# A Two-Helix Minibinder for an MgtE Intracellular Domain

A tyrosine near the start of a helix marked the middle of the binding site on this target, an MgtE intracellular N domain-containing protein from Ectothiorhodospiraceae. A 65-residue minibinder lay across it with two helices.

Target sequence: MTELMNNTATTLDTAANDAVHALPWTDGALETVNTAVRMGEYGAARLRFLKLAEQSQIRVLQHIPQKEAIRLAGGLPPYTVARLFEQLPRPLGRAIIQALPEVKRQGVVVILNHRRSHAPRQQAMG

Starting binder sequence: SEEEVEEIIKDLIELLERLLREFKSYVEKYAKNPKSKKYKKIVKQLGIVIIWLIEEIKMQIKLKN

Here is the predicted structure of the unmutated complex.
Amino acid sequence: MTELMNNTATTLDTAANDAVHALPWTDGALETVNTAVRMGEYGAARLRFLKLAEQSQIRVLQHIPQKEAIRLAGGLPPYTVARLFEQLPRPLGRAIIQALPEVKRQGVVVILNHRRSHAPRQQAMG
Amino acid sequence: SEEEVEEIIKDLIELLERLLREFKSYVEKYAKNPKSKKYKKIVKQLGIVIIWLIEEIKMQIKLKN
């Protein structure tokens, strides 16, 4: 029952994400990432994705279906995942983090904690 | 863009420096209490993340070029 309710919530998030994907976009670099994702070529997709500006990276993850966004983001370096998590819509960012293997998820959390903590000690030692 | 990659590399280096200092601190704590499963786990986790940050810096340099 709990898994069905969680799947229902995930389905609703996916439906909202699909509605966003109905909007046209014309960025050639964004399209080449999306094309690789549609072909299931996630290695190539990640390489192209990593070359995009951060704003474009966020847009790509919001444009493609959530299941594909999770799979694309799951193979990115942990620092990149942490940086993107800070700027993604909360439901999508949480879905990406939750889908990571345990060790990688823990590493992303360590990175997020240290990115949030730019304490004066760091500046004083700098 | 090249400016964004340079900023990312700078941020990665700063983060790496902070994690290295914490890593050293926890290695010293673990040395004082070598039976601590807590400190052993923290040292291992920090070591893994430090290696990932180094690899990501290398990747970002390749993307810049």

All structures and effects on binding were computed, not measured. Each trial made one substitution in the working design, the best binder up to that point.

## Across the binding face

The first trial made the substitution L63Y near the end of the binder's second helix, where leucine packed against target L50 and K51. L63Y was predicted to make binding much weaker. The variant had no reliable bound arrangement, so its contacts could not be read. The larger, more polar tyrosine may have fitted poorly where leucine had lain.

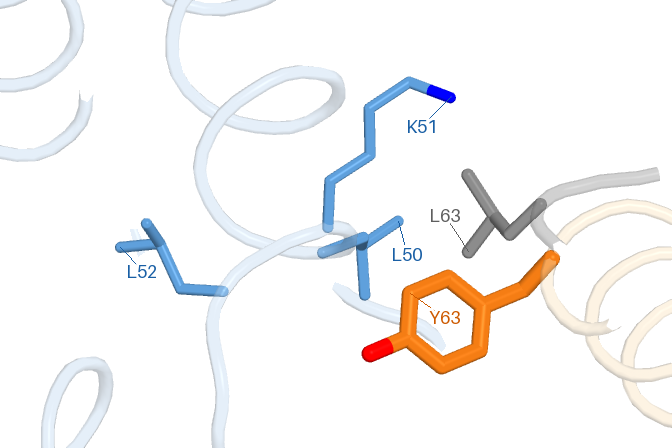
L63Y beside target L50, K51 and L52, with the old side chain in gray, the new one in orange and target residues in blue. The close-ups each come from a single predicted structure, whose polar contacts are dashed; the discussion ignores those that don't recur across predictions.

Next came L53V, in the same helix, shortening a leucine that rested on the central tyrosine, target Y79. What this variant did to predicted binding, relative to the working design, was essentially nothing. Valine made no lasting target contact, while binder L15 gained one with target I111. The leucine's contact was apparently dispensable or compensated, and L53 stayed.

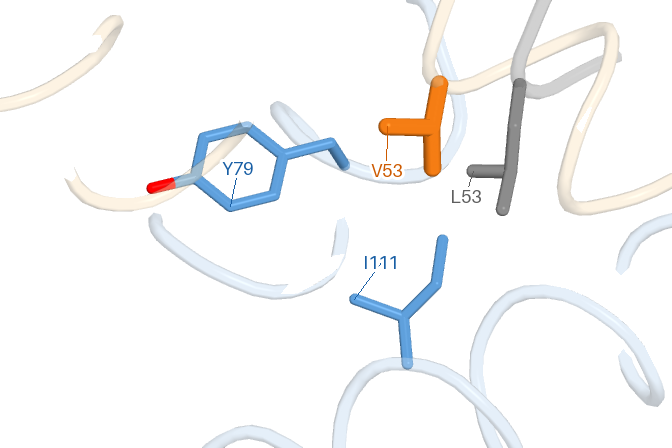
L53V with target Y79 and I111.

In the first helix, L19S replaced a leucine that lay against target H114. What L19S did to modelled binding was weaken it greatly. No convincing complex emerged. Small, polar serine probably could not supply the nonpolar surface that leucine presented to the histidine ring.

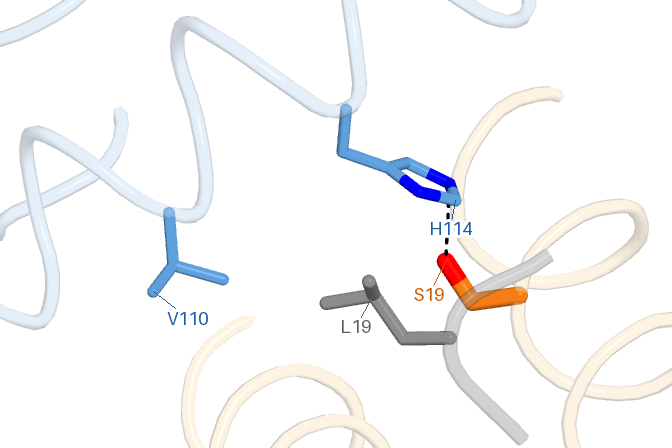
L19S with target V110 and H114.

E56K reversed a charge in the second helix. The glutamate packed against target P77 and Y79, and hydrogen-bonded to the backbone of Y79 and T80 and to the T80 side chain. E56K was predicted to make binding far weaker, and the binder found no dependable placement. Backbone NH groups at the start of a helix lack their usual partners, and a carboxylate can cap them. Lysine cannot accept those hydrogen bonds, which probably explained the loss.

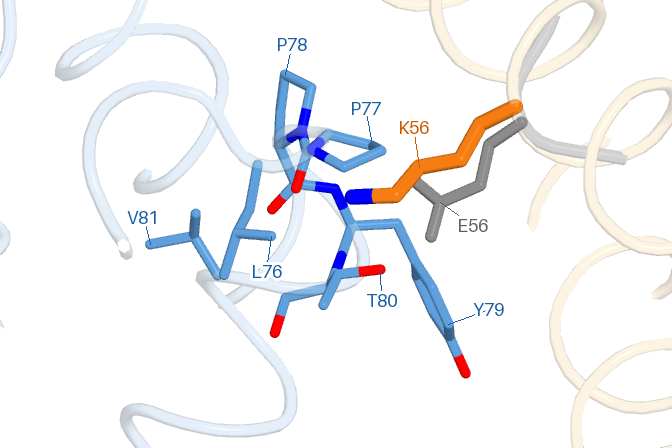
E56K laid onto the earlier design's pose, with target P77, P78, Y79 and T80.

## Along the second helix

V49T exchanged a methyl group for a hydroxyl in a binder valine that packed against target G107, V110 and I111. Relative to the working design, the variant improved predicted binding. Threonine held only the I111 contact. In the first helix, D11 gained a salt bridge to target R83, L15 reached target I111 and L19 reached target V110, while I8 left R83. The benefit may have come from this resettling, since the hydroxyl showed no hydrogen bond to the target. V49T was carried forward.

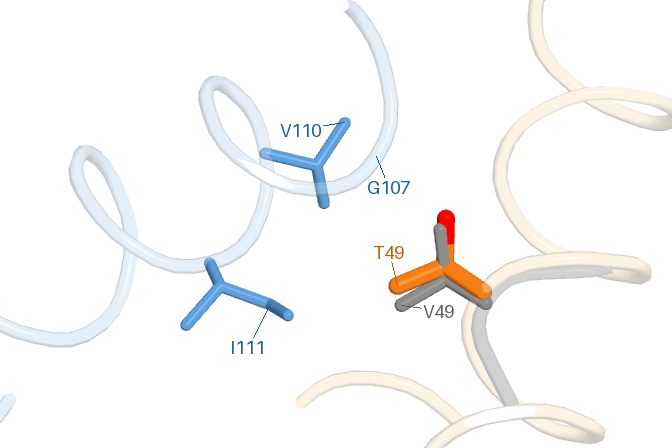
V49T with target G107, V110 and I111.

Q60N shortened a binder glutamine that only grazed target T80. Its computed effect was to weaken binding severely. Asparagine brushed target L47 instead, and binder E4, D11 and W52 lost their respective contacts with target A53, R83 and G107. Such scattered losses suggested that the whole binder had shifted, although the glutamine's slight contact did not explain why.

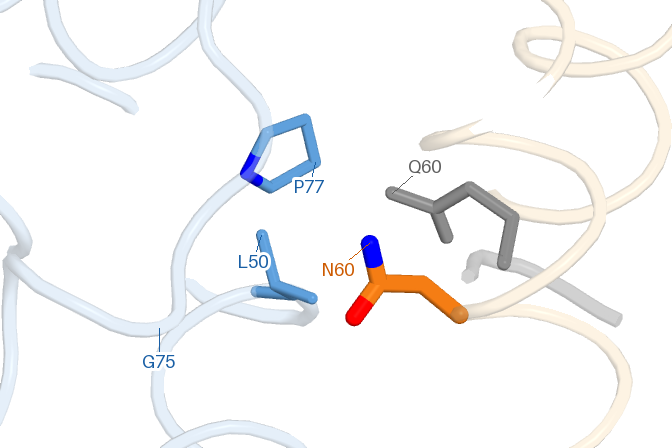
Q60N, with the old binder laid onto the new pose, near target L50, G75 and P77.

Q45I placed a nonpolar side chain where the binder's glutamine, in the working design, leaned on target Q106. Q45I was predicted to make binding stronger. Isoleucine kept that partner, and binder I8 regained target R83. The D11 salt bridge to R83 disappeared, as did the contacts of binder W52 with target G107 and binder L53 with target Y79. Isoleucine plausibly packed better against the carbon portion of Q106. It joined V49T in the working design.

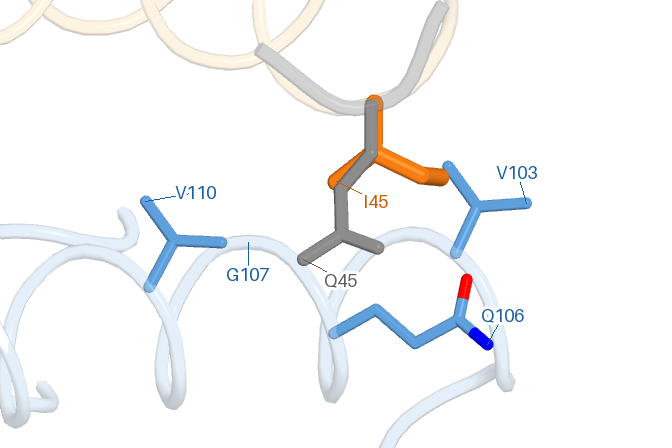
Q45I with target V103, Q106, G107 and V110.

I45N then put a short amide in place of that isoleucine, against target Q106. What this variant did to predicted binding was reduce it sharply. Asparagine still packed on Q106 and even hydrogen-bonded to it, but binder D11 lost the contacts it had by then formed with target Y79 and R115. With both amides ranking below isoleucine, nonpolar packing seemed to matter more here than a hydrogen bond, which water can also provide.

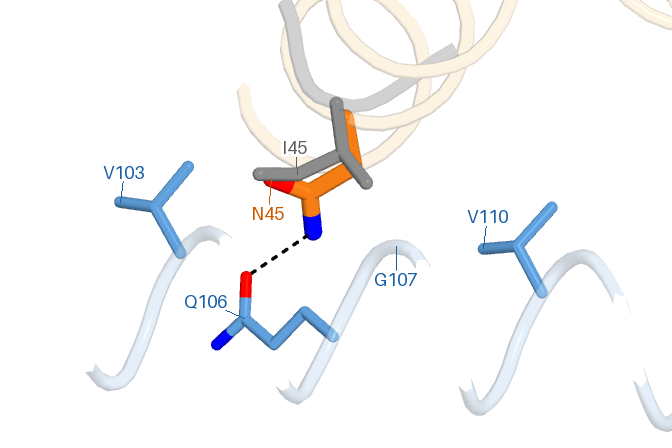
I45N with target V103, Q106, G107 and V110.

L46K introduced a charge at the neighbouring binder position, where leucine scarcely reached target V110. The substitution greatly weakened modelled binding. Lysine found no stable partner on the target, and binder I8 lost target R83. So faint an original contact hardly accounted for the result; the leucine may instead have helped hold the binder's helices together.

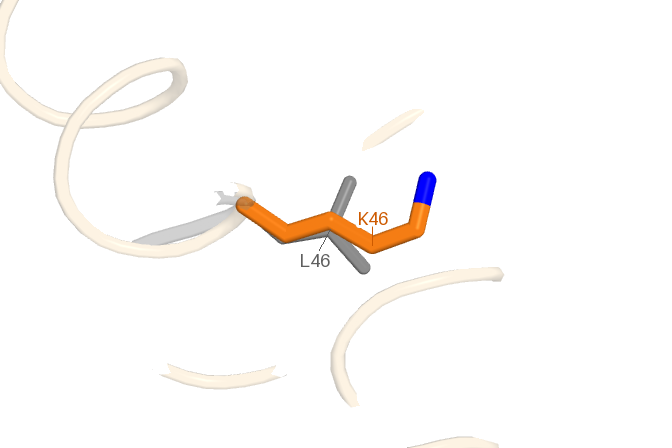
L46K, with the old binder laid onto the new pose and no target residue close enough to be drawn.

## Around target Y79, L50 and H114

L12D put a carboxylate in the first helix, where leucine packed on target Y79. L12D was predicted to make binding much weaker, and no trustworthy complex was obtained. Burying a charge against an aromatic ring would carry a high desolvation cost, and aspartate is also a poor helix former.

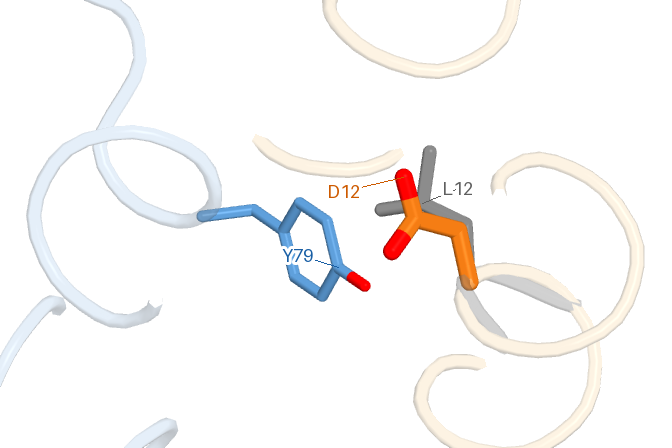
L12D laid onto the earlier design's pose, with target Y79.

M59T replaced a methionine in the second helix that spanned target L50 and P77. Compared with the working design, the variant reduced predicted binding. Threonine made only glancing contact with L50 and none with P77. Its short, branched side chain presumably lacked the reach to cover this nonpolar patch.

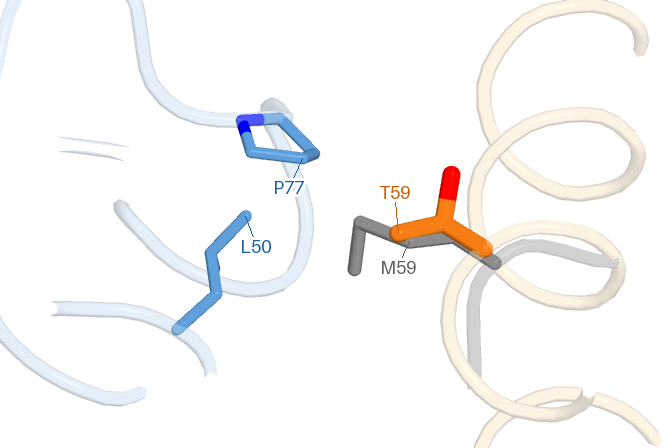
M59T with target L50 and P77.

L15I exchanged isomers in the first helix, where leucine touched target Y79, I111 and H114. What L15I did to computed binding was leave it about as it was. Isoleucine kept Y79 and traded the other partners for target R115. The position seemed to tolerate either shape of aliphatic side chain, and leucine was retained.

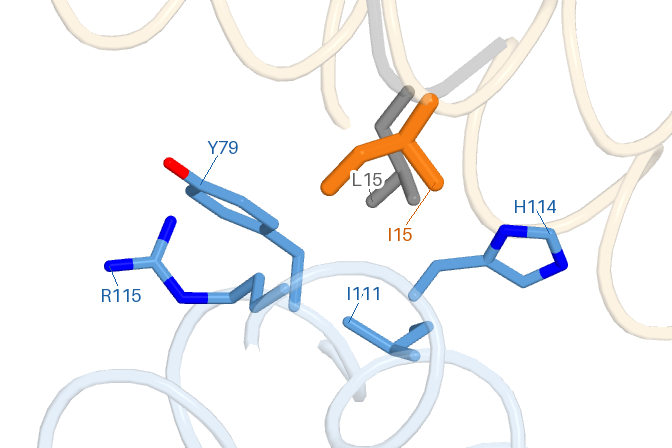
L15I with target Y79, I111, H114 and R115.

E56V returned to the binder glutamate that packed on target P77 and Y79 and hydrogen-bonded to Y79 and T80. E56V was predicted to make binding far weaker. The variant adopted no credible bound position. Valine brought no positive charge, so the loss with lysine was probably more than repulsion: both lacked the capping carboxylate.

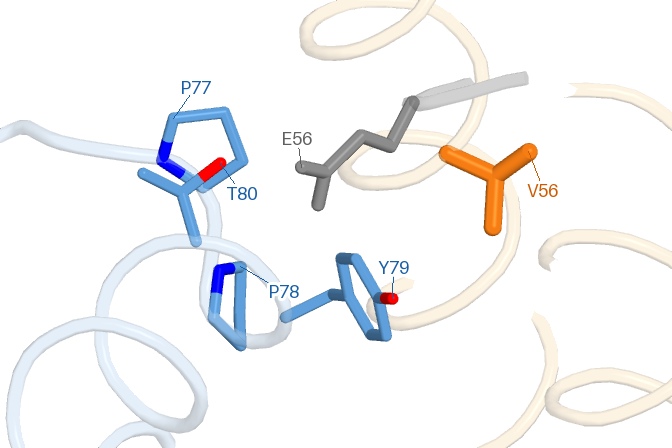
E56V laid onto the earlier design's pose, with target P77, P78, Y79 and T80.

E56R offered a long, polar side chain in place of the same glutamate, facing target Y79 and T80. Against the working design, this variant cut predicted binding steeply. Again the complex could not be placed with confidence. Arginine donates hydrogen bonds, whereas all the substitutions at this position suggested that the target needed an acceptor.

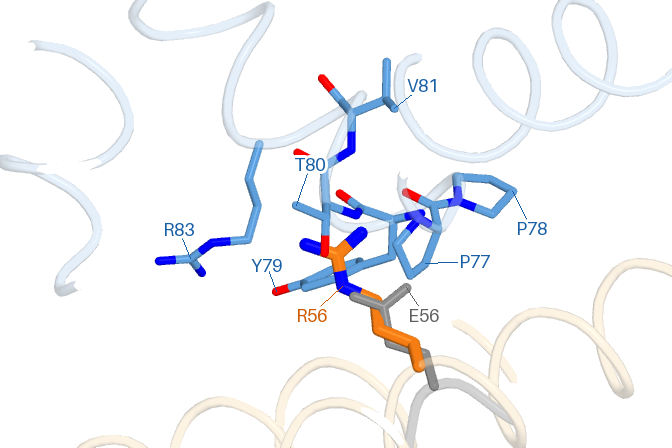
E56R laid onto the earlier design's pose, with target P77, Y79, T80 and R83.

L19F enlarged the binder leucine that now packed against both target V110 and H114. Its modelled effect was to weaken binding greatly, leaving no well-defined complex. Together with the serine result, this suggested that size and shape mattered as well as hydrophobicity. Serine was probably too small and polar, and phenylalanine too bulky.

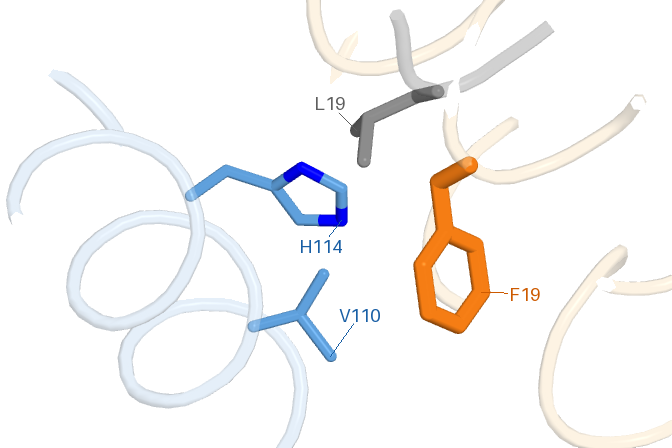
L19F laid onto the earlier design's pose, with target V110 and H114.

## Beside target Y79 and R115

D11S removed a first-helix aspartate that packed on target Y79, hydrogen-bonded to it and formed a salt bridge with target R115. D11S was predicted to make binding no different. Serine only skimmed Y79, while binder L53 regained contact with that ring. The aspartate's polar bonds may have done little more than repay the cost of shedding water. The working design was unchanged.

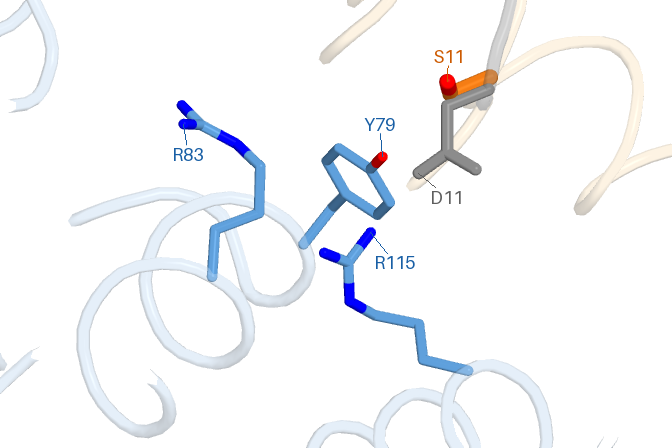
D11S with target Y79, R83 and R115.

D11G removed the side chain altogether from the same aspartate, the partner of target Y79 and R115. Relative to the working design, the variant improved predicted binding. Glycine had only a faint contact with Y79, so the contacts did not explain the gain. Since serine had been neutral, losing the charge seemed insufficient. Extra room beside the tyrosine may have helped, despite glycine's usual cost to helix stability. D11G was kept.

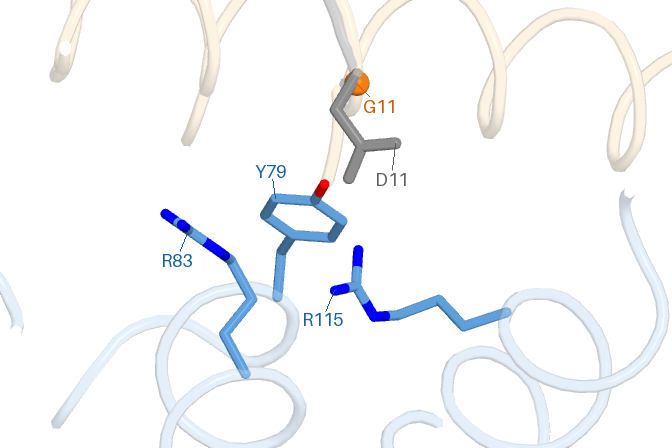
D11G with target Y79, R83 and R115.

## The interface as a whole

The best design combined V49T, Q45I and D11G. It had a confidently modelled interface and was predicted to bind far more strongly than the starting design.

Final binder sequence: SEEEVEEIIKGLIELLERLLREFKSYVEKYAKNPKSKKYKKIVKILGITIIWLIEEIKMQIKLKN

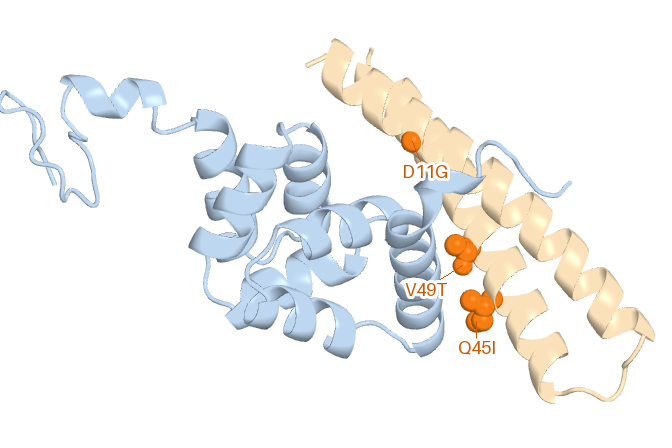
The final complex, with the target in pale blue, the binder in pale orange and the side chains that differ from the start as orange spheres.

The predictions favored a glutamate at binder position 56 to cap the target helix at Y79 and T80. Around it they favored nonpolar packing: binder L12 on target Y79, L19 on target V110 and H114, M59 on target L50 and P77, and L63 on target L50 and K51. Binder W52 lay against target P78, V103 and K104, but its contribution was never tested.

Elsewhere in the binder, the models preferred isoleucine at 45 against target Q106, threonine at 49 against target G107 and I111, and glycine at 11 beside target Y79. Position 15 accepted leucine or isoleucine, and 53 leucine or valine. Binder L46 and Q60 were worth keeping despite their slight contacts.

The predictions disfavored positive or nonpolar replacements at binder position 56, charges in place of leucine at 12 and 46, aromatic rings at 19 and 63, and short polar side chains at 19, 45, 59 and 60. Beyond the helix cap, they gave more support to well-fitted packing than to additional hydrogen bonds or salt bridges.